# A two-helix minibinder against odorant-binding protein 37

The surface covered by this binder was a mostly helical face of odorant-binding protein 37 from Obtectomera. It combined exposed leucine, valine and methionine side chains with polar and charged neighbours, and included a few loop residues.

Target sequence: MQINQLLGLLVIATCVGISHGMSRAQVKKTMSLVKNQCMPKNSVTEDQVGKIEEGVFLEDRNVMCYVACIYKNLQVVKNDKLDMGLITKQIDALYPPELKEPVKKAVSLCIHSQDNYNDLCEKVFHASKCLYEKDPASFIFP

Starting binder, 63 residues: HLSPEEINERLVQSAHRLMALLQRRYDLQQELAATGSQRVARALHRAEEAIPAVFAYLDELPQ

In silico complex, binder last:
Amino acid sequence: MQINQLLGLLVIATCVGISHGMSRAQVKKTMSLVKNQCMPKNSVTEDQVGKIEEGVFLEDRNVMCYVACIYKNLQVVKNDKLDMGLITKQIDALYPPELKEPVKKAVSLCIHSQDNYNDLCEKVFHASKCLYEKDPASFIFP
Amino acid sequence: HLSPEEINERLVQSAHRLMALLQRRYDLQQELAATGSQRVARALHRAEEAIPAVFAYLDELPQ
């Protein structure tokens, strides 16, 4: 009852403060929700994919398609490639505020690497690897 | 008791629901900033309440 009046004041006063992005751990947890689907679908094991966030990108087609499967389920794939508009929207919706600009910068540097490949799995894998290489600190992967 | 496949199916459904809620929260935040609408503020509050509920549901799943 007084909550609506307090929310009106809090929204104005806290548009900066309560409008929290998710923590890094929450973003990773959200991405991890689809890992159990993507691993068997692409016939990969934890030993093959478990260290991608640490920069271990095995150039195996099944691993490449696992990476593409994760991004597909994050709804950032359109027209058989990573889509800049969809990625930007998901970064704004999901990422911690302090990581949003670093990640967007890495995306702008890496998105065009996809043009070197015809296949979705290869496009997404190499773009993802580029994101890690450009800014390991902002890279999150399940 | 749920099978591993049923657990995985619920995890995927929860991921899609969570992403949809986060997207809706972002869109409502932009609309509230543009309009100041109290109806939008109430919709934003409901979306913000639904997000922790998804995480609570996930914490109750096996694994």
């Amino acid at each position: 009852m007084q909550i609506n009046q307090l929310l009106g004041l809090l929204v104005i006063a806290t548009c900066v403060g309560i409008s929290h992005g998710m923590s890094r751990a929450q973003v990773k947890k959200t991405m991890s929700l689809v890992k159990n689907q993507c691993m068997p679908k692409n016939s990969v094991t934890e030993d093959q994919v478990g260290k991608i966030e640490e920069g271990v990108f095995l150039e195996d087609r099944n691993v490449m398609c696992y990476v593409a499967c994760i991004y597909k389920n994050l709804q950032v794939v359109k027209n058989d490639k990573l889509d800049m508009g969809l990625i930007t929207k998901q970064i704004d919706a999901l990422y911690p505020p302090e990581l949003k600009e670093p990640v967007k910068k890495a995306v702008s540097l890496c998105i065009h690497s996809q043009d070197n490949y015809n296949d979705l799995c290869e496009k997404v894998f190499h773009a993802s690897k580029c994101l890690y290489e450009k800014d390991p600190a902002s890279f999150i992967f399940p | 008791h749920l099978s591993p496949e049923e657990i995985n199916e619920r995890l995927v459904q929860s991921a899609h629901r969570l992403m949809a809620l986060l997207q809706r929260r972002y869109d409502l935040q932009q609309e509230l900033a543009a309009t100041g609408s109290q109806r939008v503020a109430r919709a934003l509050h409901r979306a913000e309440e639904a997000i922790p509920a998804v995480f609570a549901y996930l914490d109750e799943l096996p694994q």

The binder's first helix ran from target N36 and Q37, past L33 and L74, to D92 and A93. Its second helix lay against target K29 and L33. All structures and binding outcomes here were computed, and however reasonable they look, none was measured. Each step mutated the current lead, meaning the best design up to that point, and was judged against it. Mutations always refer to the binder.

## The contacts at target M22 and L33

Step 1 made the L22K variant, which was predicted to bind less avidly than the starting design. Binder L22 had rested against target M22 and L94, and with lysine there the complex could not be placed reliably. A charged group was probably costly between those nonpolar side chains.

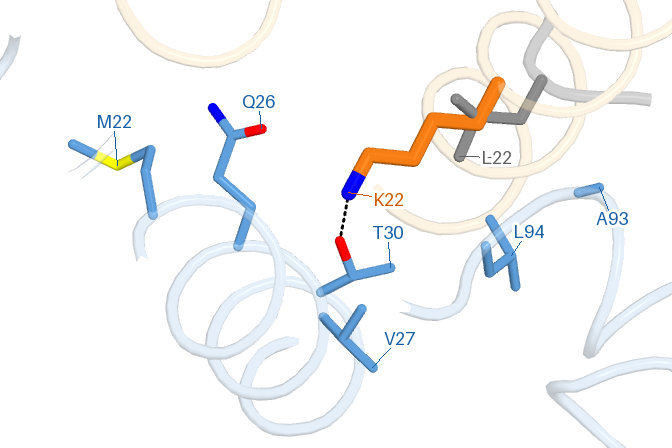
L22K near target M22, T30, A93 and L94, with the old side chain gray, the new one orange and target residues blue. Only one of the repeated predictions is pictured each time, with dashes for its possible hydrogen bonds; a bond that most other predictions lack is treated as absent in the text.

The short version for L58V, in step 2, was much better predicted binding. Both leucine and valine touched target L33 from the second helix, so the contacts did not explain the size of the gain. The shorter side chain may have let the helix settle more comfortably. This variant became the current lead.

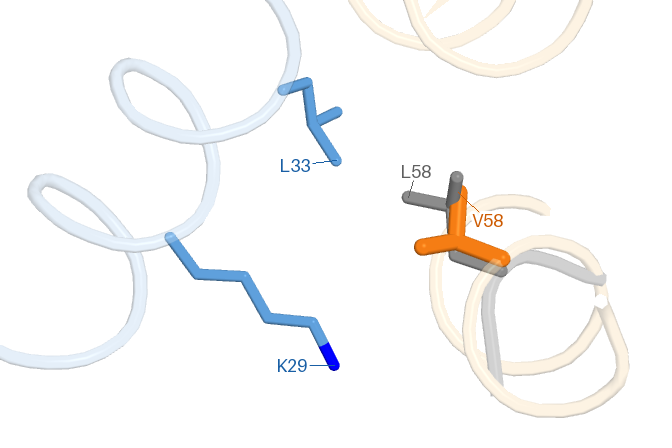
L58V beside target K29 and L33.

## The edge around target G21 and D92

Per the model, binding after R25I in step 3 moved sharply downward. Binder R25 had only grazed target G21 and M22, yet the isoleucine variant had no dependable pose. Such light contacts did not account for so large a loss.

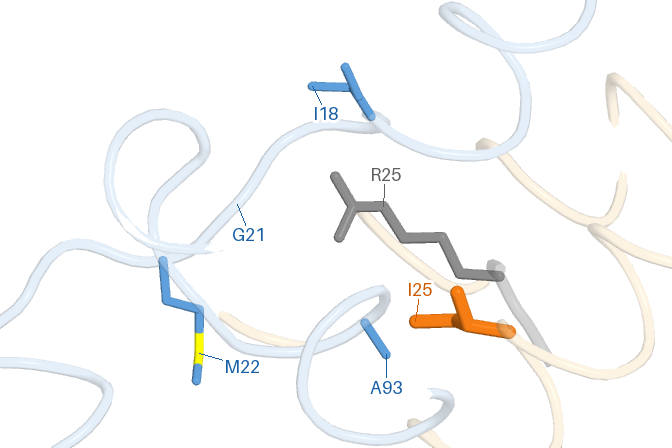
R25I near target I18, G21, M22 and A93.

Step 4 brought Y26E, and the predicted hold on the target was looser. Binder Y26 had lain against target D92 and A93 and formed a hydrogen bond to D92. Glutamate kept the packing but put a negative charge beside that aspartate, suggesting repulsion as the cause.

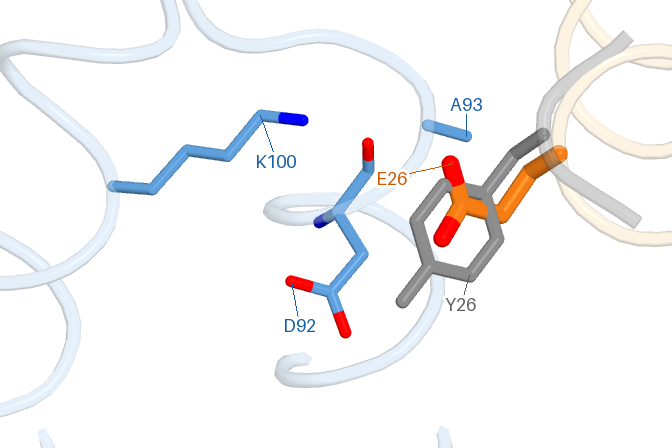
Y26E with target D92, A93 and K100.

## The centre at target L74 and T30, and its flanks

Introduced in step 5, M19L was a predicted improvement for binding. Leucine kept methionine's contact with target L74 and also reached Q75. Elsewhere, binder H16 gained a hydrogen bond to target N73, while binder L22 lost touch with target L94. The branched, less flexible leucine may have fitted this patch better, and it joined L58V in the current lead.

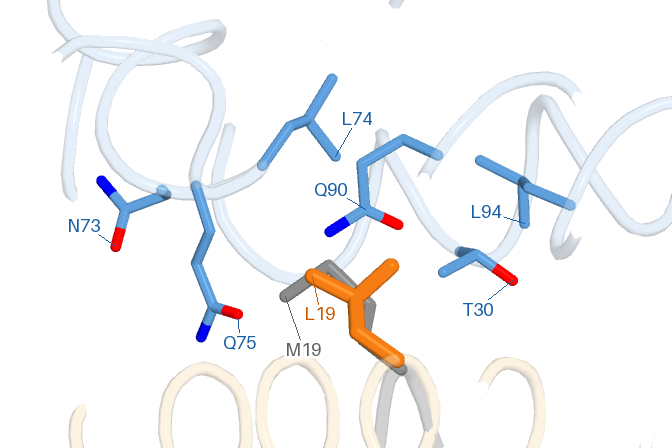
M19L among target N73, L74, Q75 and L94.

The L18Q variant of step 6 was expected to bind far less avidly than the current lead. Binder L18 had leaned on target T30, whereas glutamine left the binding arrangement uncertain. Its amide probably paid a price for leaving water without finding suitable hydrogen-bond partners.

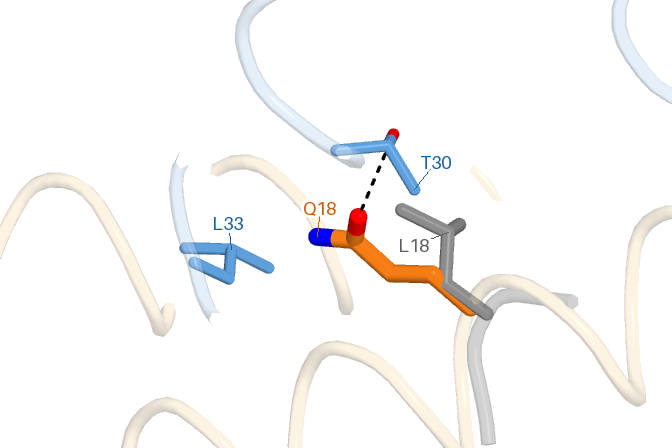
L18Q next to target T30 and L33.

For E48A in step 7, the forecast was essentially no change in binding. Glutamate had brushed target S19, and alanine just reached target I18, which suggested a peripheral position. Binder N8 lost a hydrogen bond to the backbone of target N36 at no evident cost. The mutation was not kept.

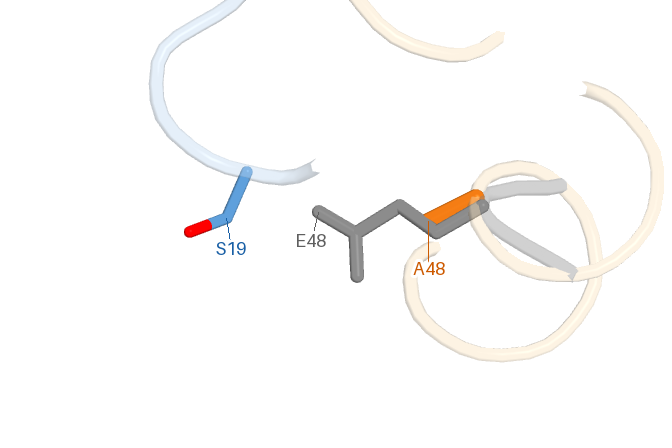
E48A near target S19.

Modelled binding fell steeply after V12E + L19R in step 8. Binder V12 had nestled against target V34 and Q37, and binder L19 against target L74 and Q75. With both nonpolar residues replaced by charged ones, no trustworthy pose emerged. Burying charge was a plausible cause, but the loss could not be assigned to either mutation alone.

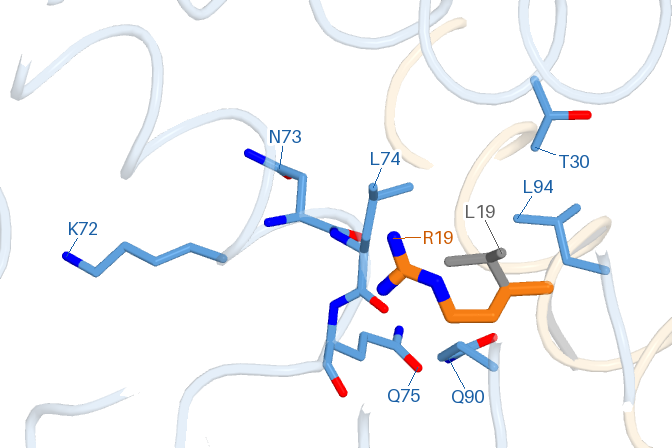
L19R near target N73, L74, Q75 and L94, with the variant laid onto the earlier design's pose.

Step 9 combined L19I + E48M, and the computed hold was neither tighter nor looser. Isoleucine kept target L74 but gave up Q75, while methionine found no lasting partner. Binder L22 and F55 picked up target L94 and Q26, respectively, and binder Q23 formed a hydrogen bond to target Q90. These shifts may have balanced out, and the current lead stayed unchanged.

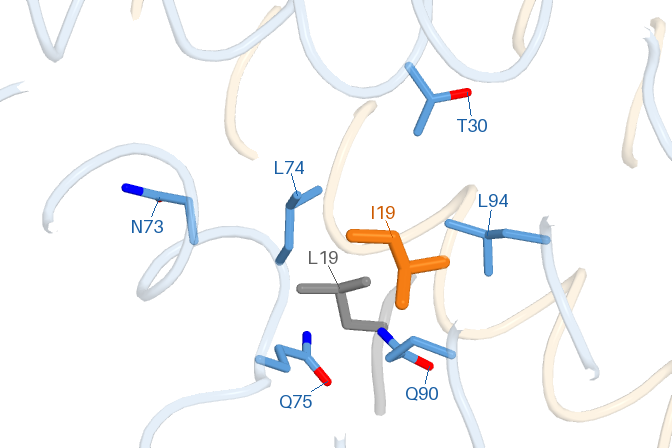
L19I among target L74, Q75, Q90 and L94.

## From the rim at target K29 back to the centre

In step 10, D59Y was a major setback for predicted binding. Binder D59 had formed a salt bridge with target K29, and the tyrosine variant could not be positioned with any certainty. Losing the lysine's acidic partner was a likely reason, although the ring's bulk could also have mattered.

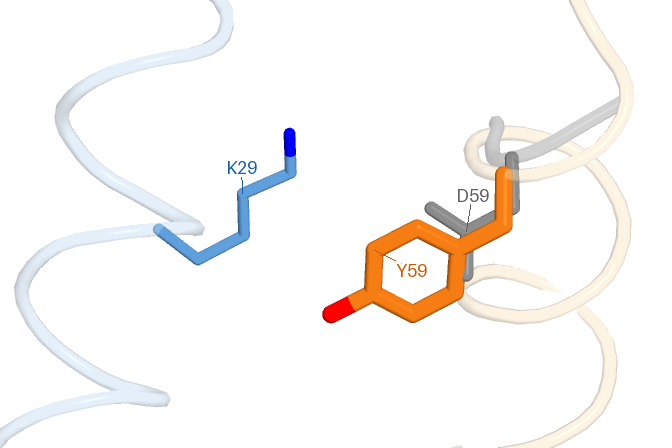
D59Y beside target K29.

Step 11's R25T variant was predicted to bind much less avidly than the current lead. Arginine had skimmed target G21, M22 and A93. Threonine made no consistent contact, and the binder adopted a different pose. Both threonine and the earlier isoleucine removed a positive charge and added branching next to the backbone, so altered electrostatics or a less stable helix could have been responsible.

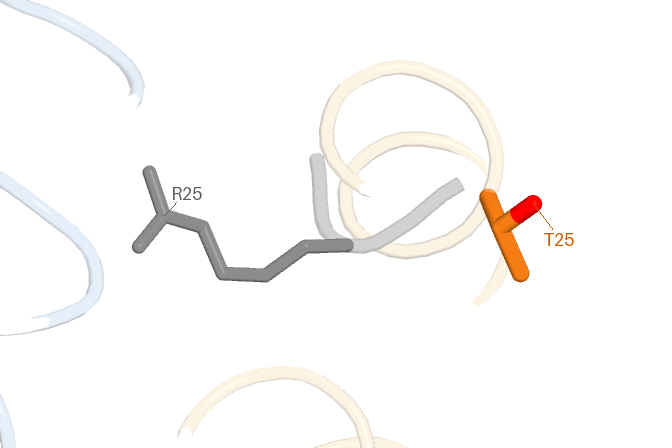
R25T with the old binder laid onto the new pose and no target residue close enough to draw.

The short version for L19S, in step 12, was far worse expected binding. Leucine had covered target L74 and Q75, while serine yielded no well-defined complex. Since methionine, leucine and isoleucine had all maintained contact with target L74, serine was probably too small and polar for this site.

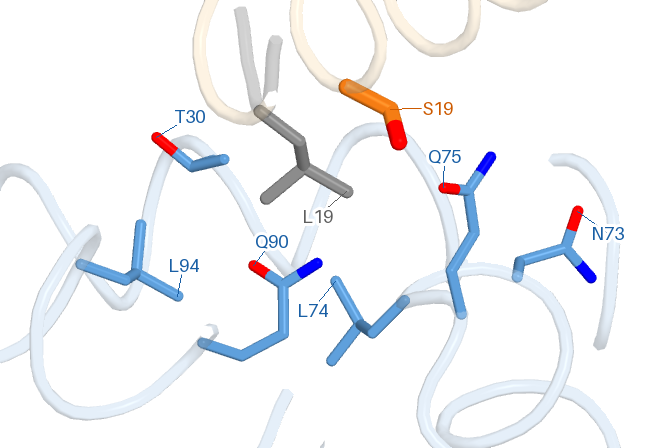
L19S among target N73, L74, Q75 and L94.

## The patch around target L33

Per the model, L11I in step 13 moved binding downward. Isoleucine still met target L33, as leucine had. However, binder N8 lost its hydrogen bond to the target N36 backbone, and binder V12 and L22 parted from target V34 and A93, respectively. The changed branching may have disturbed how the whole first helix sat.

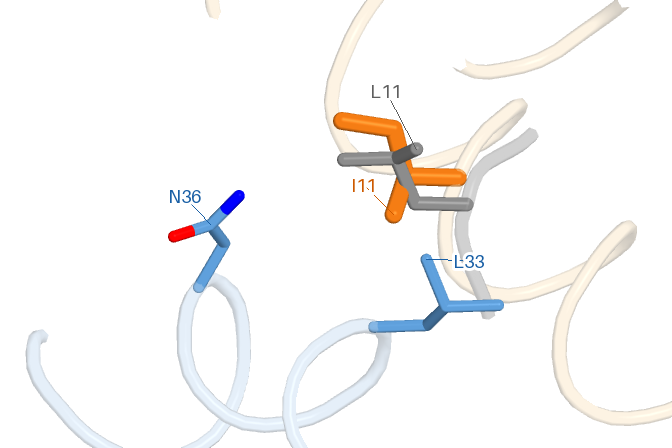
L11I next to target L33 and N36.

The mutation in step 14 was A15M, which left the predicted hold about the same. Alanine had touched target L33, and methionine extended to target V34, N73 and L74 as well. Meanwhile, the hydrogen bonds from binder N8 to the target N36 backbone and from binder H16 to target N73 disappeared. Those losses possibly cancelled the extra packing, and alanine was retained.

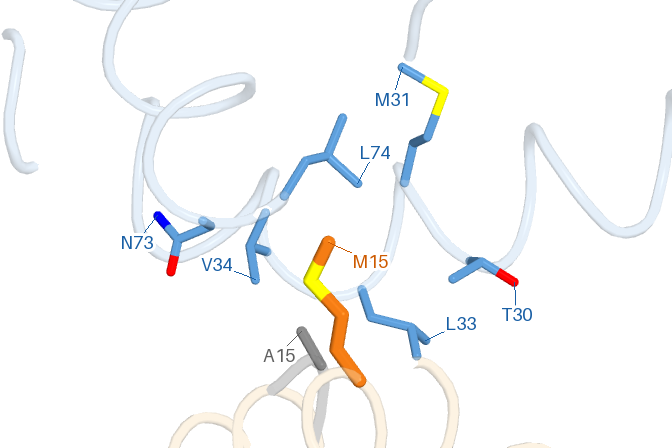
A15M among target L33, V34, N73 and L74.

## Target S19 to M22 and the surrounding contacts

Introduced in step 15, Q29R was neutral for computed binding. Binder Q29 had made glancing contact with target H20, and arginine touched target S19 and H20 just as lightly. Neither side chain seemed engaged enough to matter much, so the current lead stood.

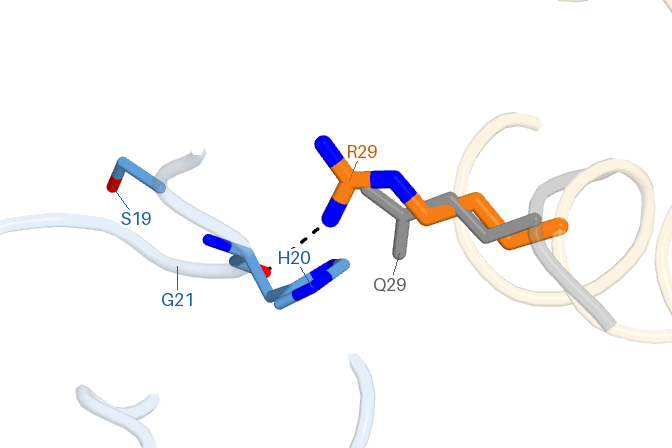
Q29R near target S19, H20 and G21.

The L22A + P62E variant of step 16 was predicted to bind far more avidly than the current lead. Binder L22 had contacted target M22 and A93, whereas alanine sat against target A93 and L94. Nearby, binder L18 gained target M22, binder L19 gained target L94, and binder R25 settled onto target G21, as though the smaller residue let the helix approach more closely.

On the second helix, P62 had lacked a stable partner, but E62 formed a salt bridge with target K29. Binder D59 gave up its own bridge to that lysine, and binder N8 lost its hydrogen bond to the target N36 backbone. Neither mutation was tested alone, so the credit belonged to the pair, and both were carried forward.

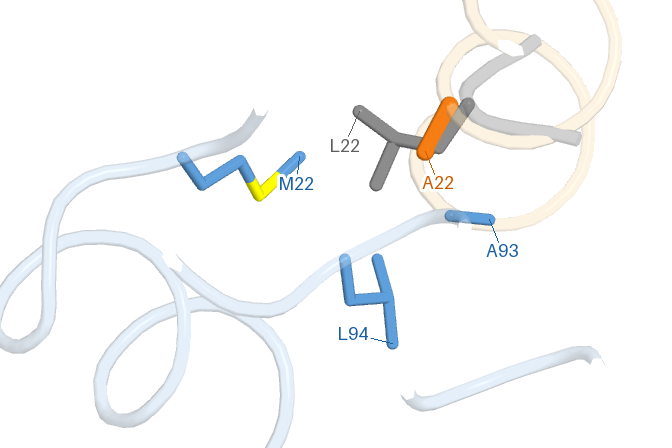
L22A beside target M22, A93 and L94.

For I51W in step 17, the prediction came down to worse binding. Isoleucine had scarcely reached target M22. Tryptophan pressed against it, but binder L18 and F55 lost their contacts with that same methionine. The large ring apparently displaced useful packing, and the return of binder N8's hydrogen bond to the target N36 backbone did not compensate.

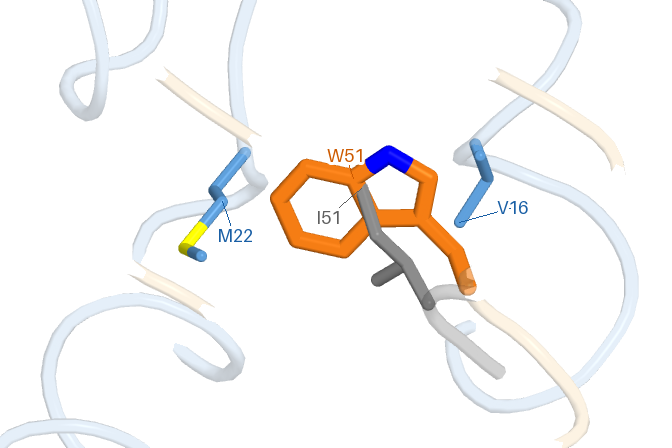
I51W near target V16 and M22.

## The margins at target D92 and L33

Modelled binding moved neither up nor down after Y26K in step 18, and the mutation was not adopted. Lysine lay against target D92 and A93 much as tyrosine had. Set beside Y26E, this suggested that an aromatic ring was dispensable here, while negative charge near the aspartate was unwelcome.

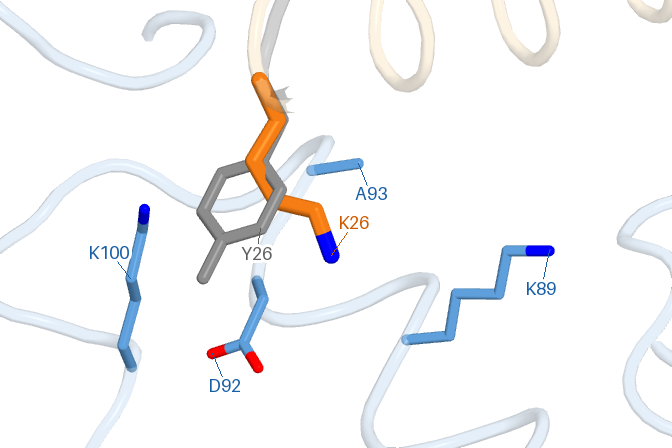
Y26K with target K89, D92, A93 and K100.

Step 19 made S14N, and the expected hold was neither tighter nor looser. Serine and asparagine both only brushed target L33, consistent with a marginal position. Binder D59 regained its salt bridge to target K29 without evident benefit, perhaps because binder E62 already served that lysine. Serine was kept.

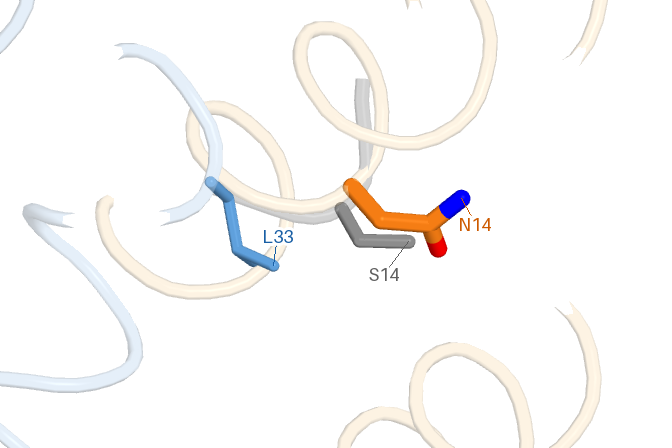
S14N beside target L33.

## The interface as a whole

The best design was the one from step 16, carrying M19L + L22A + L58V + P62E. It was predicted to bind far better than the start, and its interface was modelled with confidence.

Final binder: HLSPEEINERLVQSAHRLLALAQRRYDLQQELAATGSQRVARALHRAEEAIPAVFAYVDELEQ

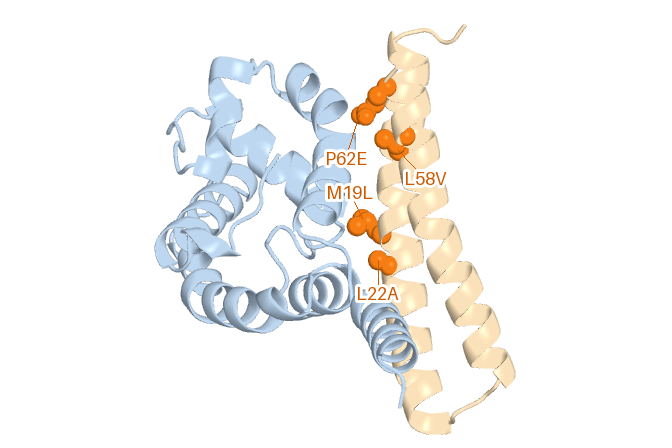
The whole final complex, with the target pale blue, the binder pale orange and the side chains that differ from the start as orange spheres.

The predictions favored a largely nonpolar first-helix face, with binder L18 against target M22 and T30, and binder L19 against target L74, Q75 and L94. Leucine outperformed methionine at position 19, and isoleucine was tolerated alongside E48M. Binder V12 and A15 extended this face toward target V34 and L33, and binder H16 supplied a hydrogen bond to target N73. Compact side chains were preferred at binder position 58, where valine beat leucine, and at 22, although alanine was tested there only with P62E.

Around that centre, the predictions favored an acidic partner for target K29, from binder position 59 or 62, along with arginine at binder position 25 and tyrosine or lysine at 26. Binder positions 14, 29 and 48 appeared indifferent to the substitutions tried. The changes to avoid in the binder were polar residues at 18 or 19, lysine at 22, charges at 12 and 19 together, an acid facing target D92, and branching next to the backbone at 11 or 25. Extra bulk brought no predicted gain at 15 and a loss at 51, so the modelled target was best served by side chains that fitted without displacing their neighbours' contacts.